# Fitting a helical minibinder to the loops of an oxidoreductase

Loops pose an awkward chemical problem for a helical binder. They mix greasy side chains, which favor burial, with exposed backbone groups, which need hydrogen-bond partners once water is displaced. The site here, on an NAD(P)H-dependent oxidoreductase from Actinomycetota, consisted largely of such loops. All structures and changes in binding came from computation, not experiment.

Target sequence: MSTSTTTRVLLICGSLQTRSTNRASLAVVGERLTTNGAIVRTADWLGSIKPFNLDYQDDPGDAVVAFRTAILEADAVVVATPEYAAAIPGMLKNALDWVVGTGELYSKPIAVVSAGTTGGEHARNQLVRSLMWQGGHVVASLAVASPLTKSDADGWLTDQATIANLNELADTIEGASQLAPTARRRLIDQVASAAGVEPGHVAPIPGE

Starting 76-residue minibinder: SERETLMQLFRILRDVLLEEREKYLENPDEDPDEIKRRARRETIERFERETGSPISDELERALDFQLRATFDPFIF

Here is the predicted structure of the unmutated complex.
């Protein structure tokens, strides 16, 4: 058995709303990861990240430094995003802009989730493309369509099929950093194909 | 660590691209492909000087990927 080691996973919530099905989706993922023995951290201060400006690359602010550090320390990342105007929220895109030049996401295993009426297809594809452009290894992409029909009055997900899919995504991302290169490539290529990302626009996998 | 070495390479690339931006601001008609080639060469040279070792094939591929992702936002 190769390894059943402790994995550090960073959860990134692309919604600032207190009640959000995207936040609830991350809660399901986080609970599964914690039950499996992973160390989970949540980046929910993205609203404090000032607008990206290269002029301030030497003084990005504490929120940017914290974000970069959290990504560096993580073995894997899960991003949940609502779909707003066929795109990811501006604050999420802004946070991601701050890490393009410094490269903290390069070769990092990533899973993406979007909860929304039609499952956030456009936002998910935009997010996958943006993450892969800066070298992220997106190994899973999951839609949670019609999320209000899958939640209780307090906003928690109750639909067992949805919970099972989120648990499967959690298990996949937890193991991704330990996958053999060919297995990781297979997952990445499946996500890239679904999002319309050209194979040459996917970063190399270490050991490949 | 491998991550630390990768971050060192990317920091050097950032430094080189910012220097190239200053040159570009003074001569904005220069061929972008020449700027890319010069940036790549200088980054490798500095990295090998700092580490005392030839750059590996894996790190060279990472450099080429990162240069593609960062060239436009750093130069223009």
């Amino acid at each position: 058995m190769s390894t059943s080691t402790t994995t550090r996973v960073l959860l990134i919530c692309g919604s600032l709303q207190t009640r959000s099905t995207n936040r609830a989706s991350l809660a399901v993922v986080g609970e599964r990861l914690t039950t499996n023995g992973a160390i989970v951290r949540t980046a929910d201060w993205l609203g404090s990240i000032k607008p990206f400006n290269l002029d301030y690359q030497d003084d990005p602010g504490d929120a940017v430094v914290a974000f970069r550090t959290a990504i560096l320390e993580a073995d894997a990342v899960v991003v949940a995003t609502p779909e707003y105007a066929a795109a990811i929220p501006g604050m999420l895109k802004n946070a991601l802009d701050w890490v393009v030049g410094t490269g903290e996401l390069y070769s990092k295993p990533i899973a993406v989730v979007s909860a929304g009426t039609t499952g956030g297809e456009h936002a998910r594809n935009q997010l996958v493309r943006s993450l892969m452009w800066q070298g992220g290894h997106v190994v899973a992409s999951l839609a949670v369509a019609s999320p209000l029909t899958k939640s209780d009055a307090d906003g928690w997900l109750t639909d067992q099929a949805t919970i099972a899919n989120l648990n499967e995504l959690a298990d996949t991302i937890e193991g991704a950093s330990q996958l053999a290169p060919t297995a990781r490539r297979r997952l990445i290529d499946q996500v890239a194909s679904a999002a319309g990302v050209e194979p040459g626009h996917v970063a190399p996998i270490p050991g490949e | 660590s491998e991550r630390e070495t990768l971050m060192q390479l990317f920091r050097i690339l950032r430094d080189v691209l910012l220097e190239e931006r200053e040159k570009y601001l003074e001569n904005p008609d220069e061929d972008p492909d020449e700027i890319k080639r010069r940036a790549r060469r200088e980054t490798i040279e500095r990295f090998e000087r700092e580490t005392g070792s030839p750059i590996s094939d894996e790190l060279e591929r990472a450099l080429d990927f990162q240069l593609r992702a960062t060239f436009d936002p750093f130069i223009f």

Initially, the binder's helix 1 lay along the target's Gly101–Ser107 loop, while helix 3 set Phe65 among target Tyr106, Trp133 and His201–Ala203. In each round, a script made several swaps in the working design, the best so far, and the variant was compared with it.

## Helix 3 along the target's glycine-rich loop

Round 1, R14K/P73Q, was predicted to bind more tightly and became the working design. In helix 3, Pro73 had only grazed target Leu54, whereas glutamine lay against target Phe52 and Val100 and hydrogen-bonded to the Gly101 backbone. Binder Ala69 also gained contact and a backbone hydrogen bond with target Trp133. In helix 1, Lys14 touched the target more lightly than arginine had. An amide satisfying exposed backbone is a plausible explanation, though neither swap was tested alone.

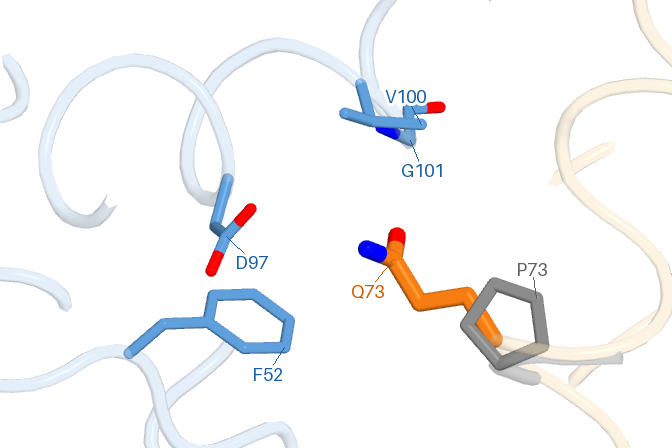
P73Q beside target Phe52, Asp97, Val100 and Gly101, with the old side chain gray, the new one orange and target residues blue. In every panel, a dashed line is a polar contact in that particular model; the text goes by what most predictions agree on, which may be fewer bonds.

Round 2, A62F/R68T/T70L, ranked far lower and was dropped. On helix 3, Ala62 had rested against target Tyr106, binder Arg68 against Trp133, and Thr70 against Val100 and Gly101. The variant could not be placed reliably on the target, so its contacts are unknown. Enlarging positions 62 and 70 may have crowded the interface.

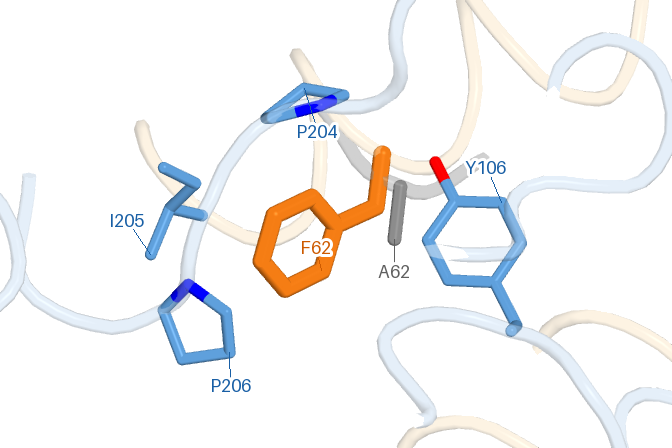
A62F with target Tyr106, Pro204, Ile205 and Pro206.

Round 3, E26A/E30L/F74L, outperformed the working design in silico and replaced it. Binder positions 26 and 30 lay clear of the target. Phe74 had covered target Leu54 and Gly101, but leucine merely brushed Leu54, and binder Thr70 loosened against target Val100. The contacts do not explain the gain, although the ring at position 74 was evidently dispensable.

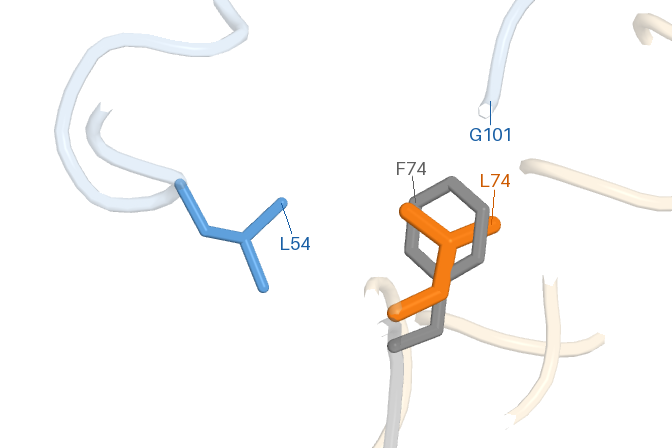
F74L near target Leu54 and Gly101.

With R68Y/Q73W in round 4, predicted binding was much weaker, and neither swap was kept. Binder Tyr68 still met target Trp133 but lacked arginine's hydrogen bond to its backbone. Binder Trp73 spread onto target Leu54 and retained the backbone bond to Asp97 that glutamine had by then formed, but lost the one to Gly101. The added aromatic surface apparently could not repay the missing polar contacts.

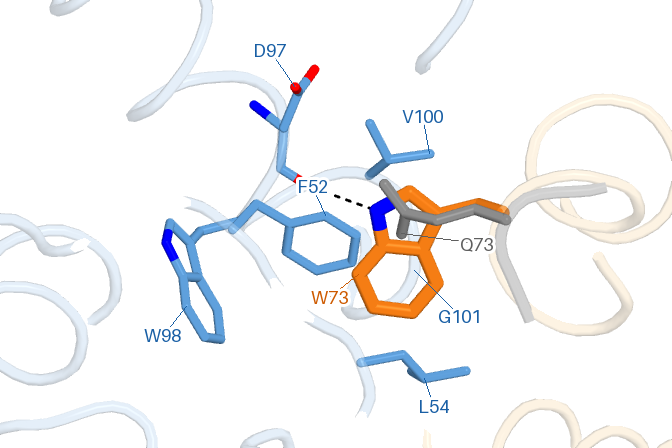
Q73W among target Phe52, Leu54, Asp97, Trp98, Val100 and Gly101.

## Helix 2 and the rim of the interface

Round 5, E34D/R37A/R40K, was predicted to be tolerated, with essentially no change, so the working design stayed. All three positions sat on the binder's helix 2 and did not engage the target before or after, which probably explains the indifference.

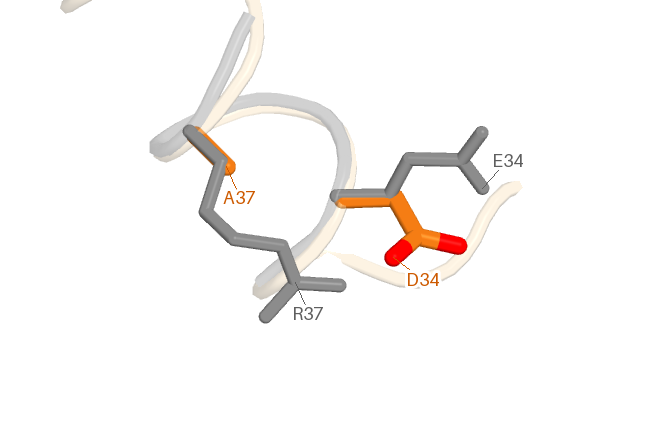
E34D and R37A, with no target residue close enough to draw.

Predicted binding was stronger after round 6, P54R/T70S, and both swaps were carried forward. Binder position 54, in a loop, remained away from the target, and Ser70 skimmed target Val100 and Gly101 much as threonine had. Elsewhere, binder Lys14 gained a hydrogen bond to target Gln57 and Leu74 settled onto Gly101, while Met7 left Gly103. Removing threonine's methyl group may have let the binder seat differently, but the loop swap could also have contributed.

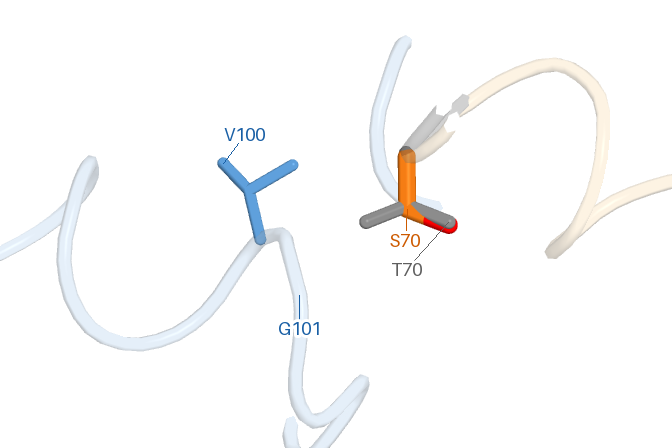
T70S beside target Val100 and Gly101.

Round 7, R21M/L74I, ranked lower and was set aside. Arg21, on helix 1, had leaned on target Leu54, which methionine scarcely reached. Binder Ile74 gave up leucine's contact with target Gly101 and only grazed Leu54. Isoleucine branches nearer the backbone, which may have suited this spot less well, but either loosened contact could have mattered.

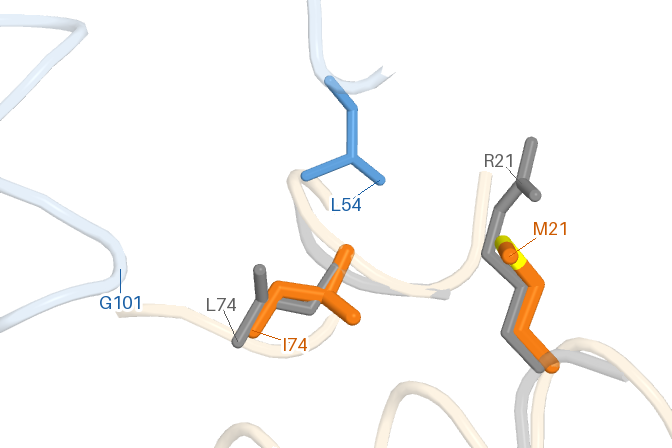
L74I and R21M near target Leu54 and Gly101.

## Helix 1 and its neighbors on helix 3

E4A/K14Y/E45R, in round 8, ranked about level with the working design and was not adopted. Binder positions 4 and 45 made no lasting contact. Tyr14 preserved lysine's hydrogen bond to target Gln57, lay over Gly101 and Thr102, and removed a positive charge from near target Arg68. Binder Arg3, however, slipped off target Leu72. Two quite different long side chains with polar tips thus appeared able to serve at position 14.

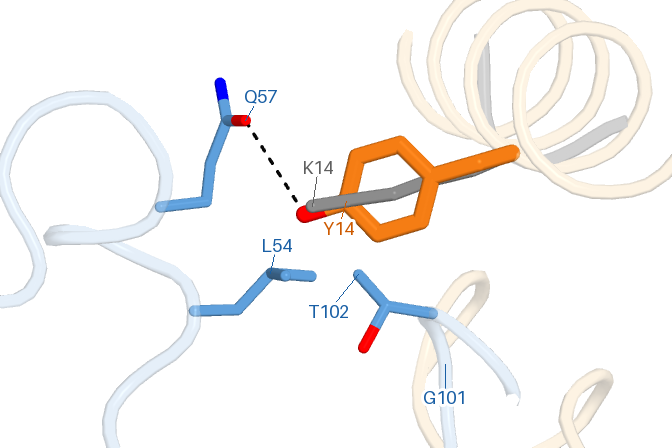
K14Y with target Leu54, Gln57, Gly101 and Thr102.

Round 9, R3Y/S70D, was predicted to be severely damaging and was discarded. Despite the like charge of target Lys108 nearby, binder Arg3 had rested on Leu72 and hydrogen-bonded to Ser107 and the Tyr106 backbone. No trustworthy bound arrangement emerged for the variant. Tyrosine may have failed to replace arginine's hydrogen bonds, or Asp70 may have forced a charge against target Val100 and Gly101.

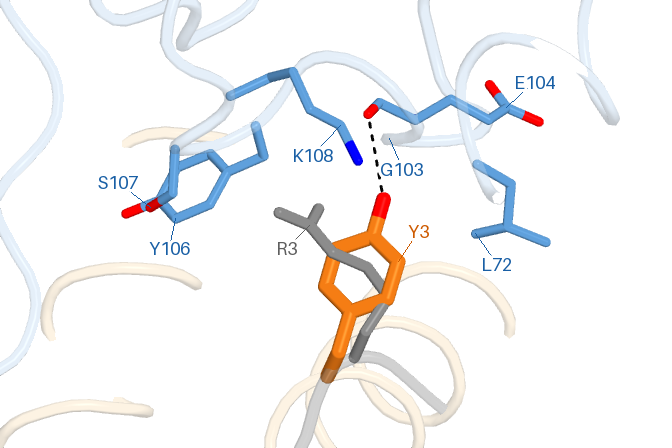
R3Y beside target Leu72, Tyr106, Ser107 and Lys108.

Round 10, M7N/L18W/E58Y, badly underperformed in silico and went no further. Binder Met7 had reached target Leu72 and Glu104, whereas the shorter, polar asparagine hardly met Leu72. Trp18 kept leucine's partners, target Leu54 and Gln57. On helix 3, Tyr58 lay against target Pro204 and Pro206 but lacked glutamate's hydrogen bond to the Gly207 backbone. Binder Arg3 also lost its bond to target Ser107, so both ends of the interface may have weakened.

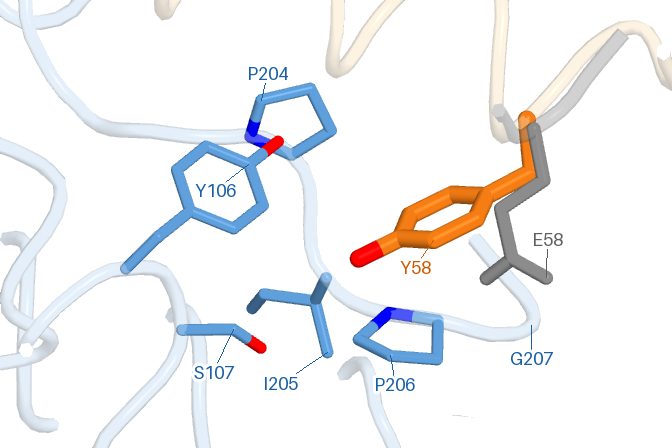
E58Y near target Tyr106, Ser107 and Pro204–Gly207.

Q66H/Q73Y was predicted to bind far more weakly in round 11 and was rejected. Binder Gln66 had hydrogen-bonded to the backbone of target Val100, and histidine switched to that of Gly101. Binder Tyr73 bonded to target Lys93 and Asp97 but no longer to the Gly101 backbone. As in round 4, a ring at position 73 accompanied a large setback, suggesting that flexible glutamine fitted this backbone better, though His66 may share the blame.

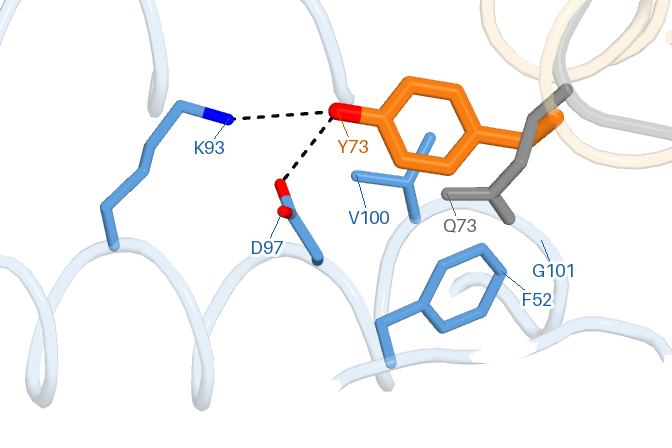
Q73Y with target Phe52, Lys93, Asp97, Val100 and Gly101.

Round 12, K14H/S70I, ranked below the working design, which was retained. Binder His14 touched target Gly101 but lost lysine's hold on Gln57 and Thr102. Ile70 pressed more fully against target Val100 and Gly101 than serine had, yet binder Leu74 came off Gly101 and Phe65 off Gln134. Bulk at position 70 may have propped helix 3 away, consistent with the leucine variant in round 2.

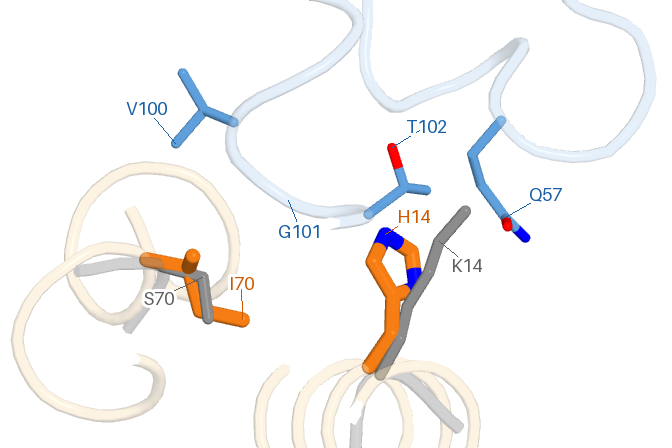
K14H and S70I beside target Gln57, Val100, Gly101 and Thr102.

Predicted binding was weaker for round 13, F10L/E58Q, and it was not kept. Binder Phe10 had spanned target Gly103 and Tyr106, while leucine reached only Gly103. Binder Gln58 stayed against target Pro206 but lost the Gly207 backbone bond, as tyrosine had. Both swaps were chemically modest, yet each removed a specific interaction, and either could account for the decline.

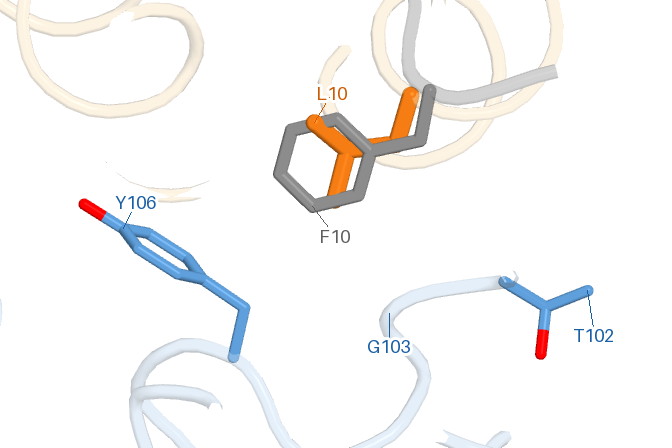
F10L near target Thr102, Gly103 and Tyr106.

Round 14, K14G/E45R/F76N, underperformed in silico and was passed over. Glycine abandoned all of binder Lys14's contacts, including the bond to target Gln57, and also tends to destabilize helices. Binder positions 45 and 76 stayed off the target. Since E45R had appeared in the neutral round 8, K14G was the likeliest cause, although F76N could have affected the binder's fold.

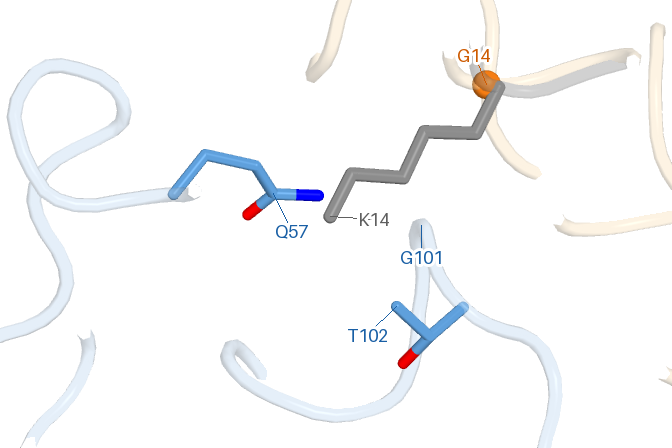
K14G with target Gln57, Gly101 and Thr102.

## Around the target's Tyr106 and Trp133

Round 15, F65L/Q66H/R68Y, ranked much lower, leaving the working design in place. Binder Phe65 had nestled among target Tyr106, Trp133–Gly135 and His201–Ala203. Leucine met only Tyr106, Ala203 and Pro204, apparently too small to span that patch. Binder His66 and Tyr68 again lost the backbone bonds to target Val100 and Trp133, respectively. Both had already featured in large setbacks, so the cost of F65L alone remained uncertain.

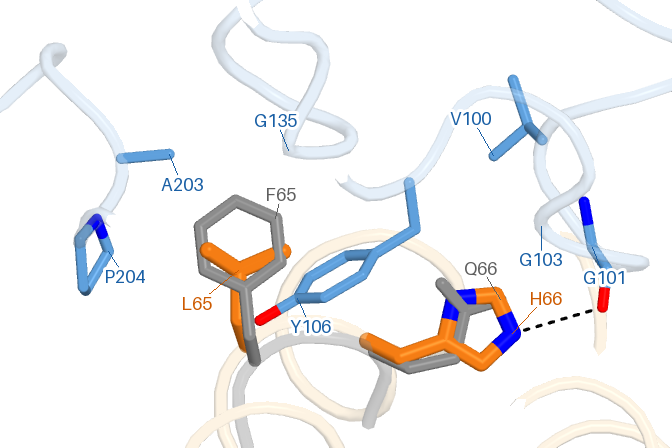
F65L and Q66H near target Val100, Gly101, Tyr106, Gly135 and Ala203.

The swaps of round 16, A62V/A69M, were together predicted to be highly damaging and were dropped. Binder Val62 still touched target Tyr106, and Met69 kept alanine's interactions with Trp133 while adding His201. On helix 1, however, Arg3 lost its bond to target Ser107, Lys14 left Thr102 and Leu18 left Leu54, although Met7 and Phe10 gained loop contacts. Enlarging these closely seated alanines probably shifted the whole binder.

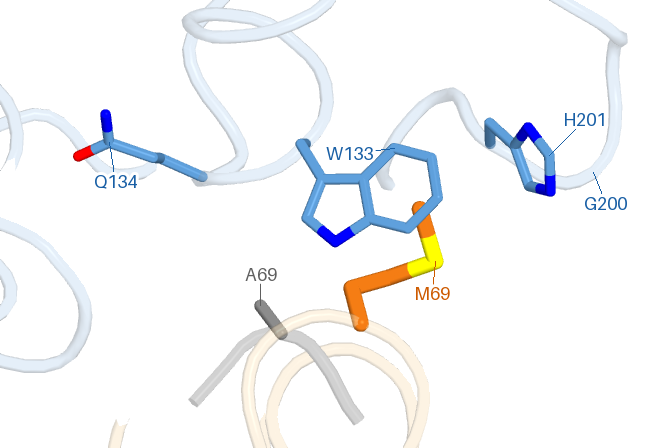
A69M beside target Trp133, Gln134, Gly200 and His201.

Round 17, K14T/R61Y, was predicted to bind more weakly and was not carried forward. Binder Thr14 hydrogen-bonded to the target's Gly101 backbone instead of Gln57, presumably for lack of reach. On helix 3, Tyr61 rested on target Pro204, which arginine had only brushed, but neighboring Glu58 lost both Pro206 and its Gly207 bond. The new contacts seemingly did not compensate for those displaced.

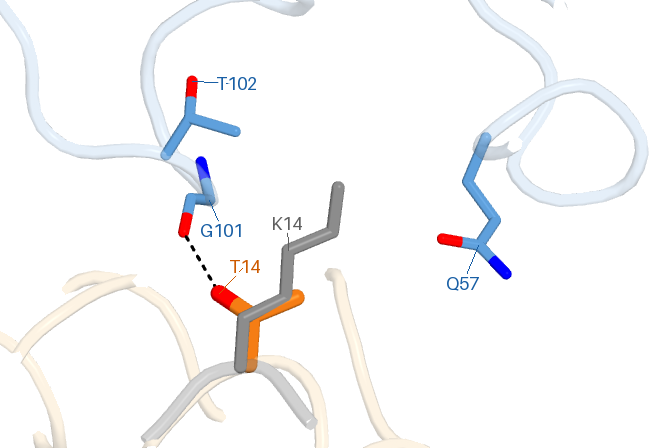
K14T with target Gln57, Gly101 and Thr102.

Round 18, L6F/F10Y, ranked far lower and was also set aside. Both helix 1 positions kept their partners, target Tyr106 for Phe6, and Gly103 and Tyr106 for Tyr10. Farther away, binder Lys14 left target Thr102 and Glu58 left Pro206. These changes hardly explain so large a drop, though extra bulk or a poorly satisfied hydroxyl may have disturbed the fit around Tyr106.

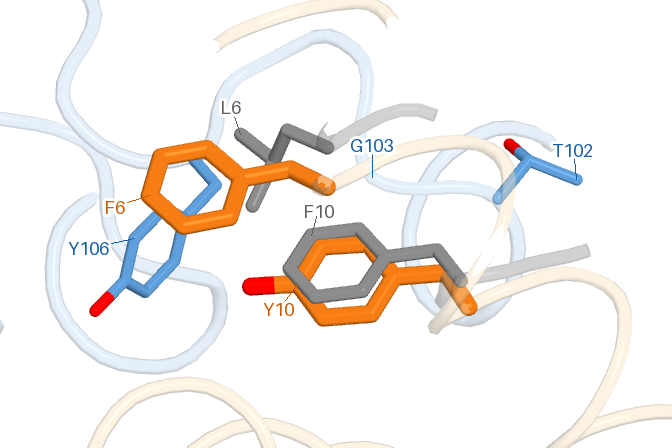
F10Y and L6F near target Thr102, Gly103 and Tyr106.

## What the site asks of a binder

The best design overall came from round 6 and combined R14K/E26A/E30L/P54R/T70S/P73Q/F74L. It ranked far higher than the starting design, with a confidently predicted interface.

Final sequence: SERETLMQLFRILKDVLLEEREKYLANPDLDPDEIKRRARRETIERFERETGSRISDELERALDFQLRASFDQLIF

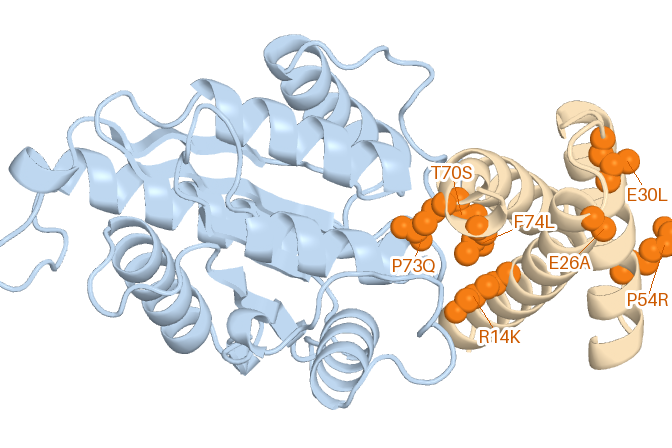
The final complex, with the target pale blue, the binder pale orange and side chains that differ from the start as orange spheres.

Because swaps always came in groups, the preferences at individual positions are inferences. The predictions favor a nonpolar center, with binder Leu6, Phe10 and Phe65 gathered around target Tyr106 and Phe65 also reaching Trp133. Toward the rim, they favor Met7 against target Leu72, Leu18 and Arg21 against Leu54, and Leu74 against Gly101. Binder positions 62, 69 and 70 appear to need small side chains, such as alanine, alanine and serine, so that helix 3 can sit close.

Around that center, the predictions favor flexible polar side chains that meet the target's backbone: binder Arg3 at Tyr106, Glu58 at Gly207, Gln66 at Val100, Arg68 at Trp133, and Gln73 at Asp97 and Gly101. Binder position 14 seems best served by a long residue able to hydrogen-bond to target Gln57, whether lysine or tyrosine, while the helix 2 positions tested appear permissive. The changes to avoid are replacing those backbone-binding residues with rings, enlarging the small positions, and resizing the residues around target Tyr106, even when a swap appears to add contact.